The target is the bacterial ribosomal RNA small subunit methyltransferase G.

Target sequence: MFHVKHFNIPDEKIKRIEEYVSELLRWNRRINLIGRDDEDWVWDFLVYPICLLSLKIRTGTLLDLGAGSGVGGFVLKIINEELNVTMAERREKKCVFLRHIKTKLGIDVDIYCGDVREGDFTGFDYLLLRGVRLQPWHKGIARYIIYFSDIEGEWRIKEVIKWKKGKIRIIEGIE

Starting binder sequence: VPPSDYPLPSDPAERAAYFRELEREFDRLDAAGPSGSGAELSRLTQIEAALTLARHAELRERRARNPRGRPLQ

A model of the two together, with the target as the first chain:
Amino acid sequence: MFHVKHFNIPDEKIKRIEEYVSELLRWNRRINLIGRDDEDWVWDFLVYPICLLSLKIRTGTLLDLGAGSGVGGFVLKIINEELNVTMAERREKKCVFLRHIKTKLGIDVDIYCGDVREGDFTGFDYLLLRGVRLQPWHKGIARYIIYFSDIEGEWRIKEVIKWKKGKIRIIEGIE
Amino acid sequence: VPPSDYPLPSDPAERAAYFRELEREFDRLDAAGPSGSGAELSRLTQIEAALTLARHAELRERRARNPRGRPLQ
């Protein structure tokens, strides 16, 4: 949509994001994935900051922890096809939705339905935390943590990306 | 069900055979699609998680063997 037009994303990728948003809103009526039934809100608050991240996160490996609706992982993967995306979600109904999107839209992501602490999920380049509180145990998962909320505790902020509705913090994830 | 605490076979051939069997089961359940039961959908989700865990473990082993290599291509 023209909500993200200035990012110069190819029209074919914009259409795939539109299909994702359409499916998200359709499913949200049944399983409450995002708490809102407002397409403009989805574009302005959920999709837009991910497009901003796509300018910096282009390749490497990313863990979308507590993926929920999958907006972070799916939109990044649609834009940057060379990115390796793993989506971790503990709630089975949300995992079913993630697989549905993966299959229907042909988005090549990996889905882990479970608690990442029960697996050996380290060695990522990026850890995406959106709607999940930053915790001390998140150290060591990835080189960088991408965090959307205010930080409590001692974390080394490498960069802050400001946008009209908030801030995105890039945090050192190893130390 | 391959839980997160399942130890992978140490033998590469046994490990490959185990994952091939999981991939076959995944394909069979996925092909059942709309006619699948709730139990079959749960099993599909569990297999997908196990395959994701296995792919990540392989990536980490590759990176450990070649620390100057690219993360993924």

All structures here are computed, and every effect on binding is a prediction drawn from them, not a measurement.

What happens when E48D shortens an acidic side chain in the binder's second helix?

Result: The variant ranks far lower, with no reliable placement on the target. Binder Glu48 forms a salt bridge with target Arg99 and rests against target Ile111. Aspartate keeps the charge but is one carbon shorter, so reach may matter here.

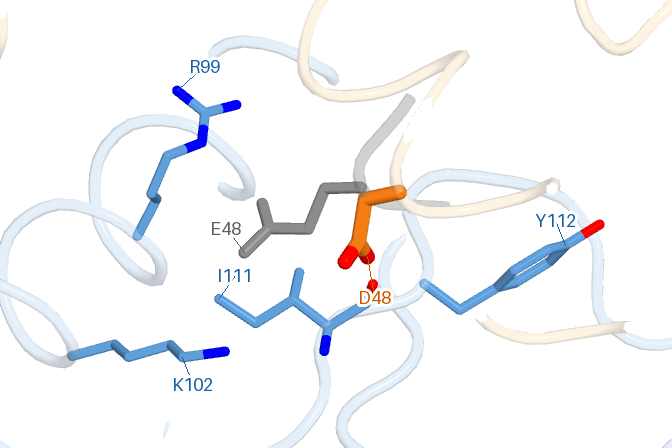
E48D overlaid on the earlier pose near target Arg99, Lys102, Ile111 and Tyr112, with the old side chain gray, the new one orange and target residues blue. Throughout, dashed lines are the polar contacts of just the one model drawn; some don't hold up in repeat predictions, and the text doesn't count them.

How does the starting design respond to L44Y and R60L, both in the second helix?

Result: Its rank is about the same. Binder Tyr44 lies against target Arg99, as leucine did. Binder Leu60 gives up arginine's salt bridge to target Asp120 and hydrogen bonds to Asp120 and Thr122, and touches Gly123 instead. The pose shifts, bringing binder Leu59 against target Asn84 and parting binder His56 from target Phe121. Arg60's polar contacts appear dispensable, although the two mutations could offset each other.

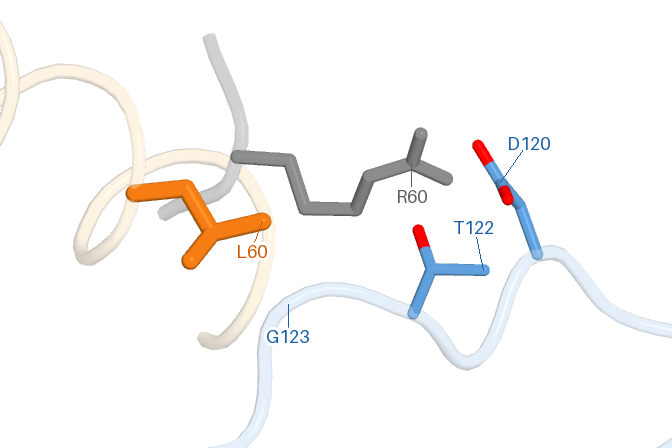
R60L beside target Asp120, Thr122 and Gly123.

What if position 44 takes a positive charge, through L44R?

Result: This variant comes out far behind in the prediction and has no dependable pose. Binder Leu44 sits against target Arg99, so an arginine here plausibly meets repulsion that neutral leucine and tyrosine avoid.

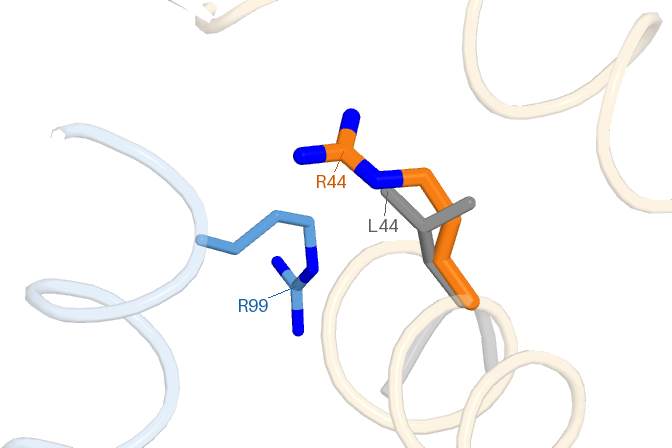
L44R overlaid on the earlier pose beside target Arg99.

What do R55Q and L59Y do, a helical turn apart?

Result: Together they rank far lower, and the binder's placement becomes uncertain. Binder Arg55 normally pairs with target Asp110, while binder Leu59 touches target Thr61. Glutamine cannot form that salt bridge and tyrosine needs more room than leucine, but the pair does not reveal which matters.

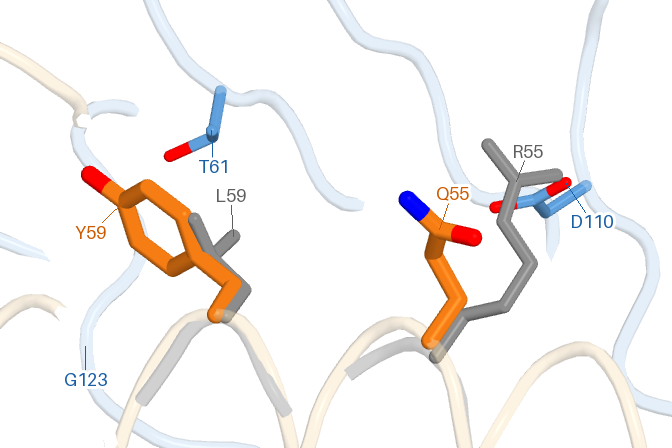
R55Q and L59Y overlaid on the earlier pose near target Thr61, Asp110 and Gly123.

How do S4Q and L72Q, in the loops at the binder's two ends, affect the prediction?

Result: The ranking hardly moves. Neither position holds a steady contact with the target before or after mutation, which fits the lack of effect.

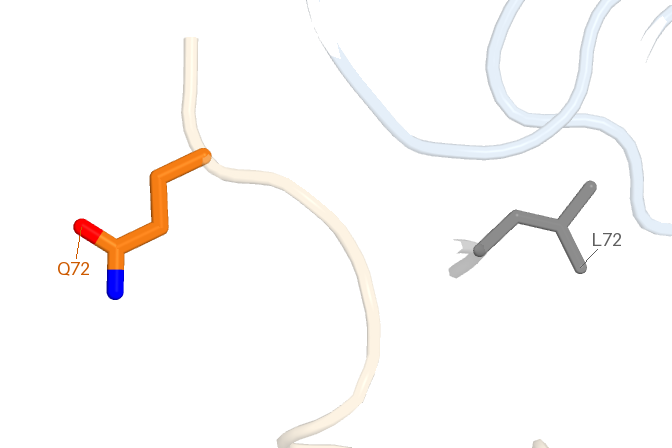
L72Q with the old binder overlaid on the new pose and no target residue close enough to draw.

What follows from D30E in the first helix together with A49N in the second?

Result: The variant comes out far ahead in the prediction and becomes the working design. Binder Asp30 had no steady partner, but the longer Glu30 hydrogen bonds to target Thr103. Binder Asn49 keeps alanine's contact with target Tyr112, adds one with Cys113 and hydrogen bonds to the Cys113 backbone. Binder Leu59 also picks up target Asn84.

A small amide suits an exposed stretch of strand because it can bond to the main chain without demanding much space. Either new hydrogen bond could contribute, since the mutations arrive together.

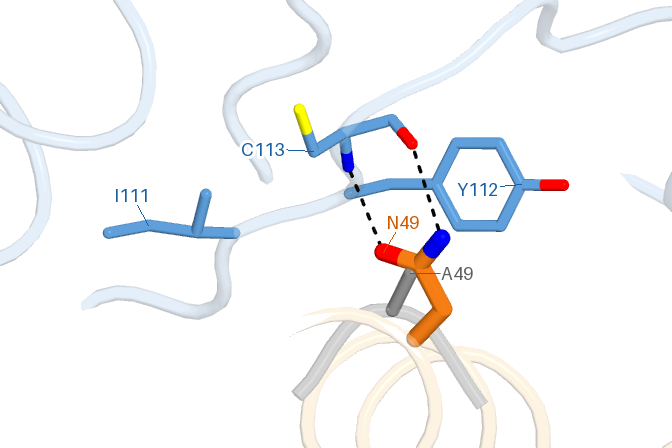
A49N beside target Ile111, Tyr112 and Cys113.

How does this new working design take T45M and R63K, both in the second helix?

Result: It ranks lower with them. Binder Met45 spreads across target Glu92, Cys95, Val96 and Cys113 but loses threonine's hydrogen bond to Arg99. Binder Lys63 preserves arginine's links to target Thr61 and Asp125 and adds a hydrogen bond to the Gly123 backbone. Elsewhere, binder Glu48 gains a salt bridge to target Lys102, and binder Leu59 leaves target Thr61. The lost threonine bond is a plausible cause, though not an isolated one, and the added contacts evidently do not compensate.

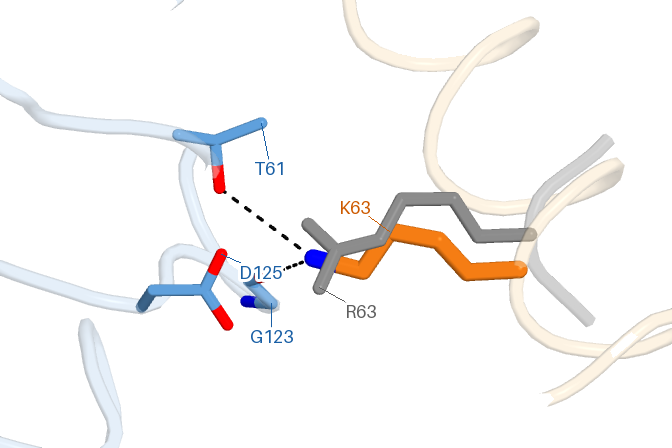
R63K beside target Thr61, Gly123 and Asp125.

What does R55I do by placing a branched hydrocarbon in the second helix?

Result: The variant falls far behind in the prediction, without a trustworthy pose. Binder Arg55 bridges to target Asp110 despite lying near the like-charged target Lys102. Isoleucine removes both the attraction and the repulsion, so the outcome suggests that the attraction counts for more.

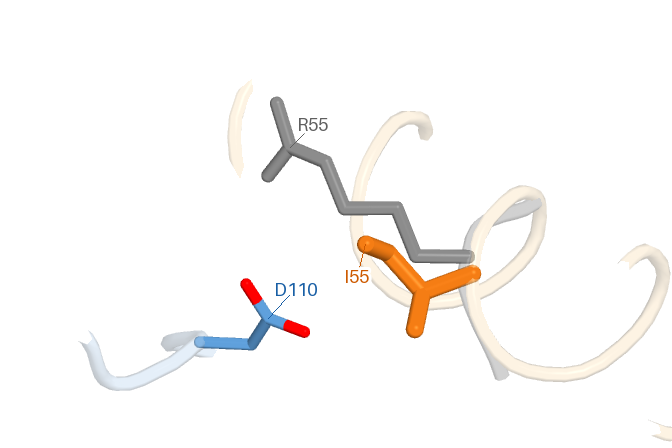
R55I overlaid on the earlier pose beside target Asp110.

What happens when N49W puts a large aromatic ring at position 49?

Result: The rank is far lower, and no convincing placement emerges. Tryptophan replaces the binder asparagine that bonds to the backbone of target Cys113. Since alanine holds a pose without that bond, crowding against target Tyr112 and Cys113 is the likelier explanation.

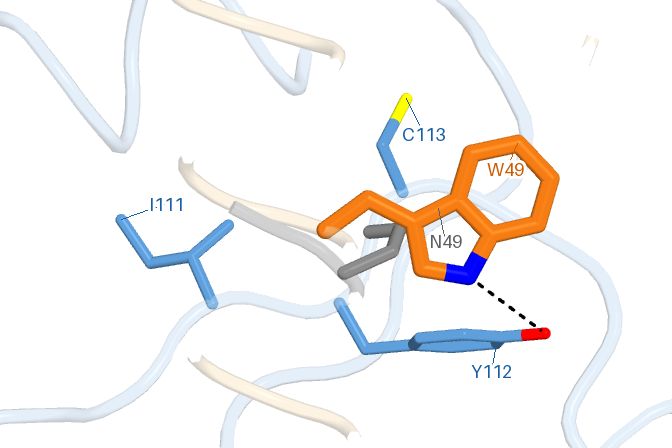
N49W near target Ile111, Tyr112 and Cys113.

And how does an aromatic ring fare next door, with E48Y?

Result: It ranks far lower. Binder Tyr48 lies against target Arg99 and Lys102, but glutamate's salt bridge to Arg99 and contact with Ile111 are gone. So are the hydrogen bonds from binder Glu30 to target Thr103 and from binder Thr45 to target Arg99. A neutral ring seems a poor substitute for an acid on this positive patch, and it may unsettle its neighbours.

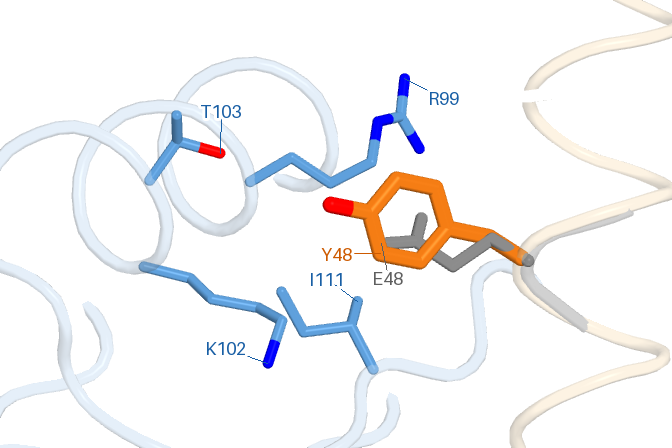
E48Y among target Arg99, Lys102, Thr103 and Ile111.

What is the effect of T52W with R60H, both along the second helix?

Result: The pair comes out far behind in the prediction, leaving the pose unresolved. Binder Thr52 nestles among target Asp110, Ile111 and Phe121 and hydrogen bonds to the Ile111 backbone, a setting that tryptophan probably overfills. Histidine may also forfeit binder Arg60's links to target Asp120 and Thr122. The earlier tolerance of Leu60 points toward T52W, without proving it responsible.

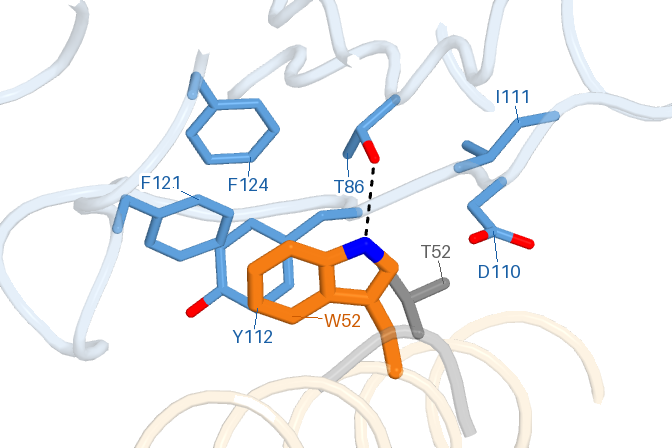
T52W among target Thr86, Asp110, Ile111, Tyr112, Phe121 and Phe124.

What does reversing a charge late in the second helix do, through R63D?

Result: The variant ranks about level with the working design. Binder Arg63's hydrogen bond to target Thr61 and salt bridge to Asp125 disappear, leaving Asp63 near a like charge. Binder Gln73 gains a backbone hydrogen bond with target Lys56, while binder Thr52 loses touch with target Phe121. This salt bridge seems to contribute little, or its loss is offset.

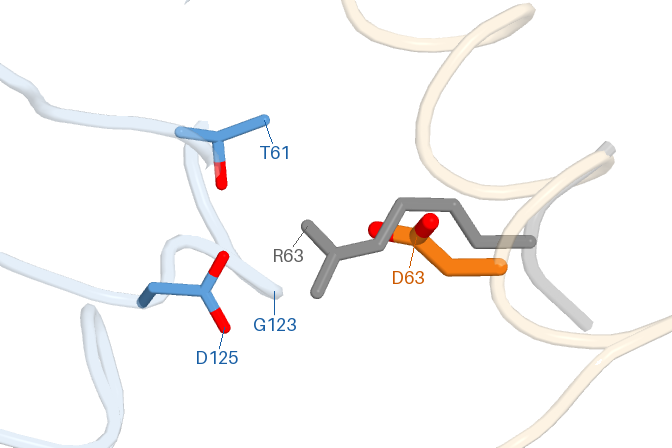
R63D beside target Thr61, Gly123 and Asp125.

How does E48D behave now that the binder carries Glu30 and Asn49?

Result: It ranks lower, though less severely than in the starting design. Binder Asp48 keeps the salt bridge to target Arg99 but no longer nestles against Arg99 and Ile111, and binder Leu59 loses target Asn84. Charge alone appears insufficient, with glutamate's extra carbon probably supplying useful packing.

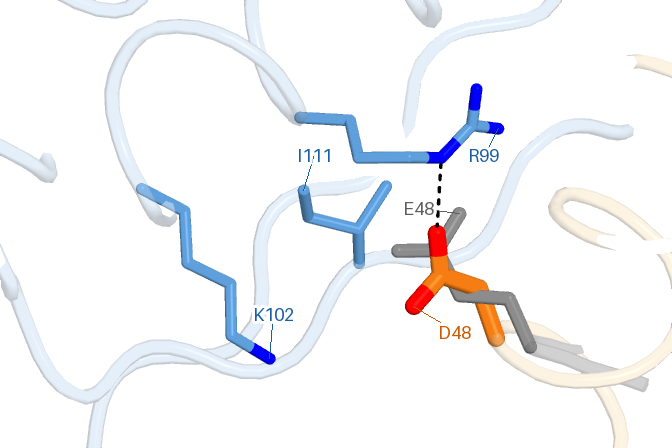
E48D near target Arg99, Lys102 and Ile111.

What changes with F26Q and E30N in the first helix?

Result: The ranking is essentially unchanged. Binder Phe26 only grazed target Arg99, and Gln26 has no steady contact. Binder Asn30 merely brushes target Thr103, without glutamate's hydrogen bond. Binder Glu48 switches its salt bridge from target Arg99 to Lys102, and binder Leu59 leaves target Asn84. The bond to Thr103 thus looks optional, which hints that Asn49 mattered more in the earlier gain.

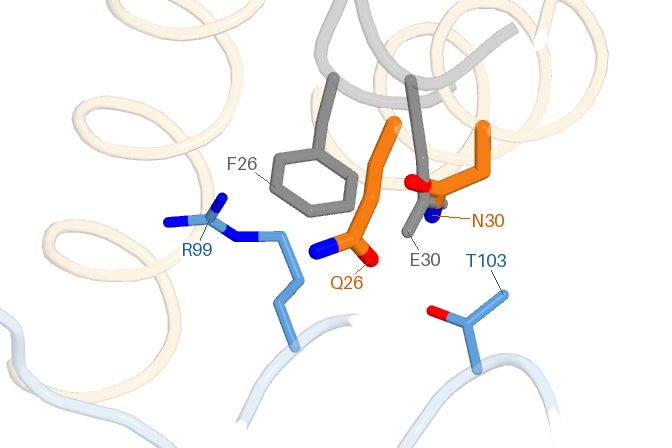
E30N and F26Q near target Arg99 and Thr103.

What if L53E swaps a hydrophobic residue for an acid midway along the second helix?

Result: The two designs rank about equally. Binder Glu53 rests against target Tyr112 and Phe121 just as leucine does, although binder Leu59 loses target Thr61. Glutamate's carbon stem may provide the packing while its charged tip stays exposed.

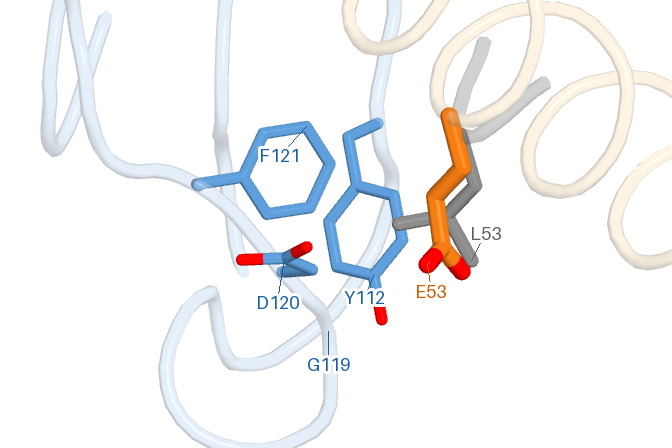
L53E near target Tyr112, Gly119, Asp120 and Phe121.

What does F19R do by trading a ring for a positive charge in the first helix?

Result: The variant comes out ahead in the prediction and becomes the working design, retaining Glu30 and Asn49. Neither binder Phe19 nor Arg19 steadily touches the target, so the contacts do not explain the gain.

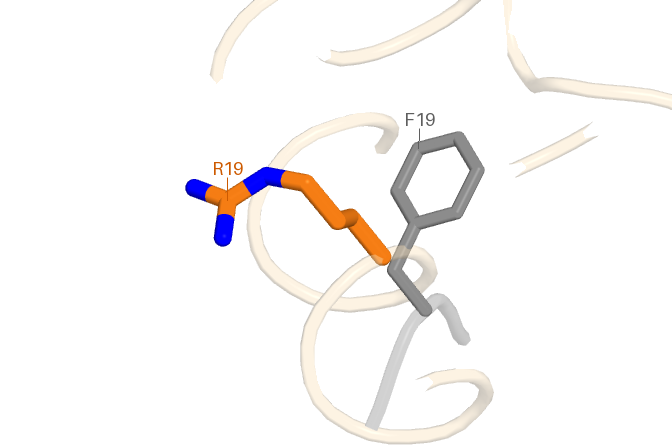
F19R, with no target residue close enough to draw.

What happens when R55A trims position 55 to a methyl group?

Result: The variant ranks far lower. Binder Ala55 scarcely reaches target Asp110, and the salt bridge is lost. Both small alanine and bulkier isoleucine fare badly here, which suggests that arginine's charge and reach are what the site needs.

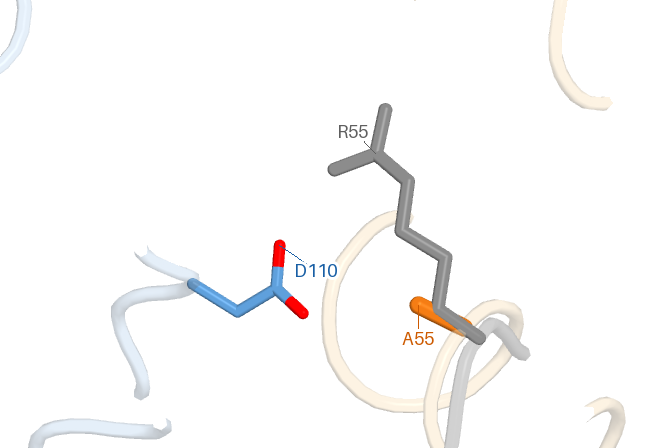
R55A beside target Asp110.

The best design overall carries F19R, D30E and A49N. It ranks far higher than the start, and its interface is predicted with confidence.

Final binder sequence: VPPSDYPLPSDPAERAAYRRELEREFDRLEAAGPSGSGAELSRLTQIENALTLARHAELRERRARNPRGRPLQ

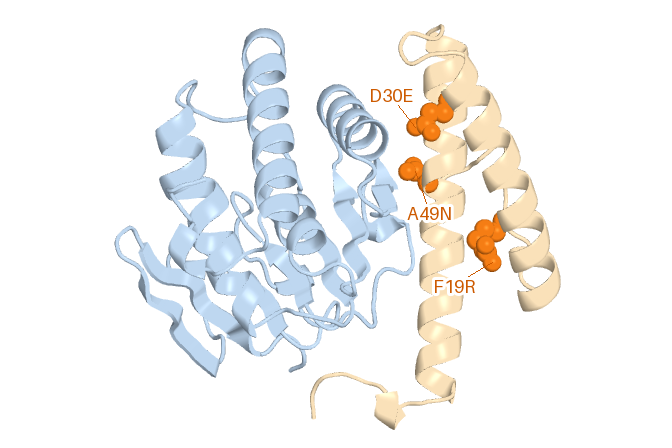
The whole final complex, with the target pale blue, the binder pale orange and side chains that differ from the start as orange spheres.

The predictions favor a binder helix laid along the target strand from Asp110 to Cys113, with charged partners alongside. Binder position 55 wants arginine to pair with target Asp110. Position 48 wants glutamate, long enough to touch target Ile111 while pairing with Arg99 or Lys102. Small polar residues, Asn49 and Thr52, bond to the strand's backbone, and Thr45 bonds to target Arg99, though their individual contributions are not isolated. Binder position 44 appears to prefer a neutral side chain against that same arginine.

Binder positions 30, 53, 60 and 63 look more forgiving, and Arg19 is favored for reasons the contacts leave open. His56 meets target Phe121, Thr122 and Phe124 but is untested. The predictions argue against a positive charge at binder position 44, a shorter or aromatic residue at 48, a hydrocarbon side chain at 55, and tryptophan at 49 or, probably, 52.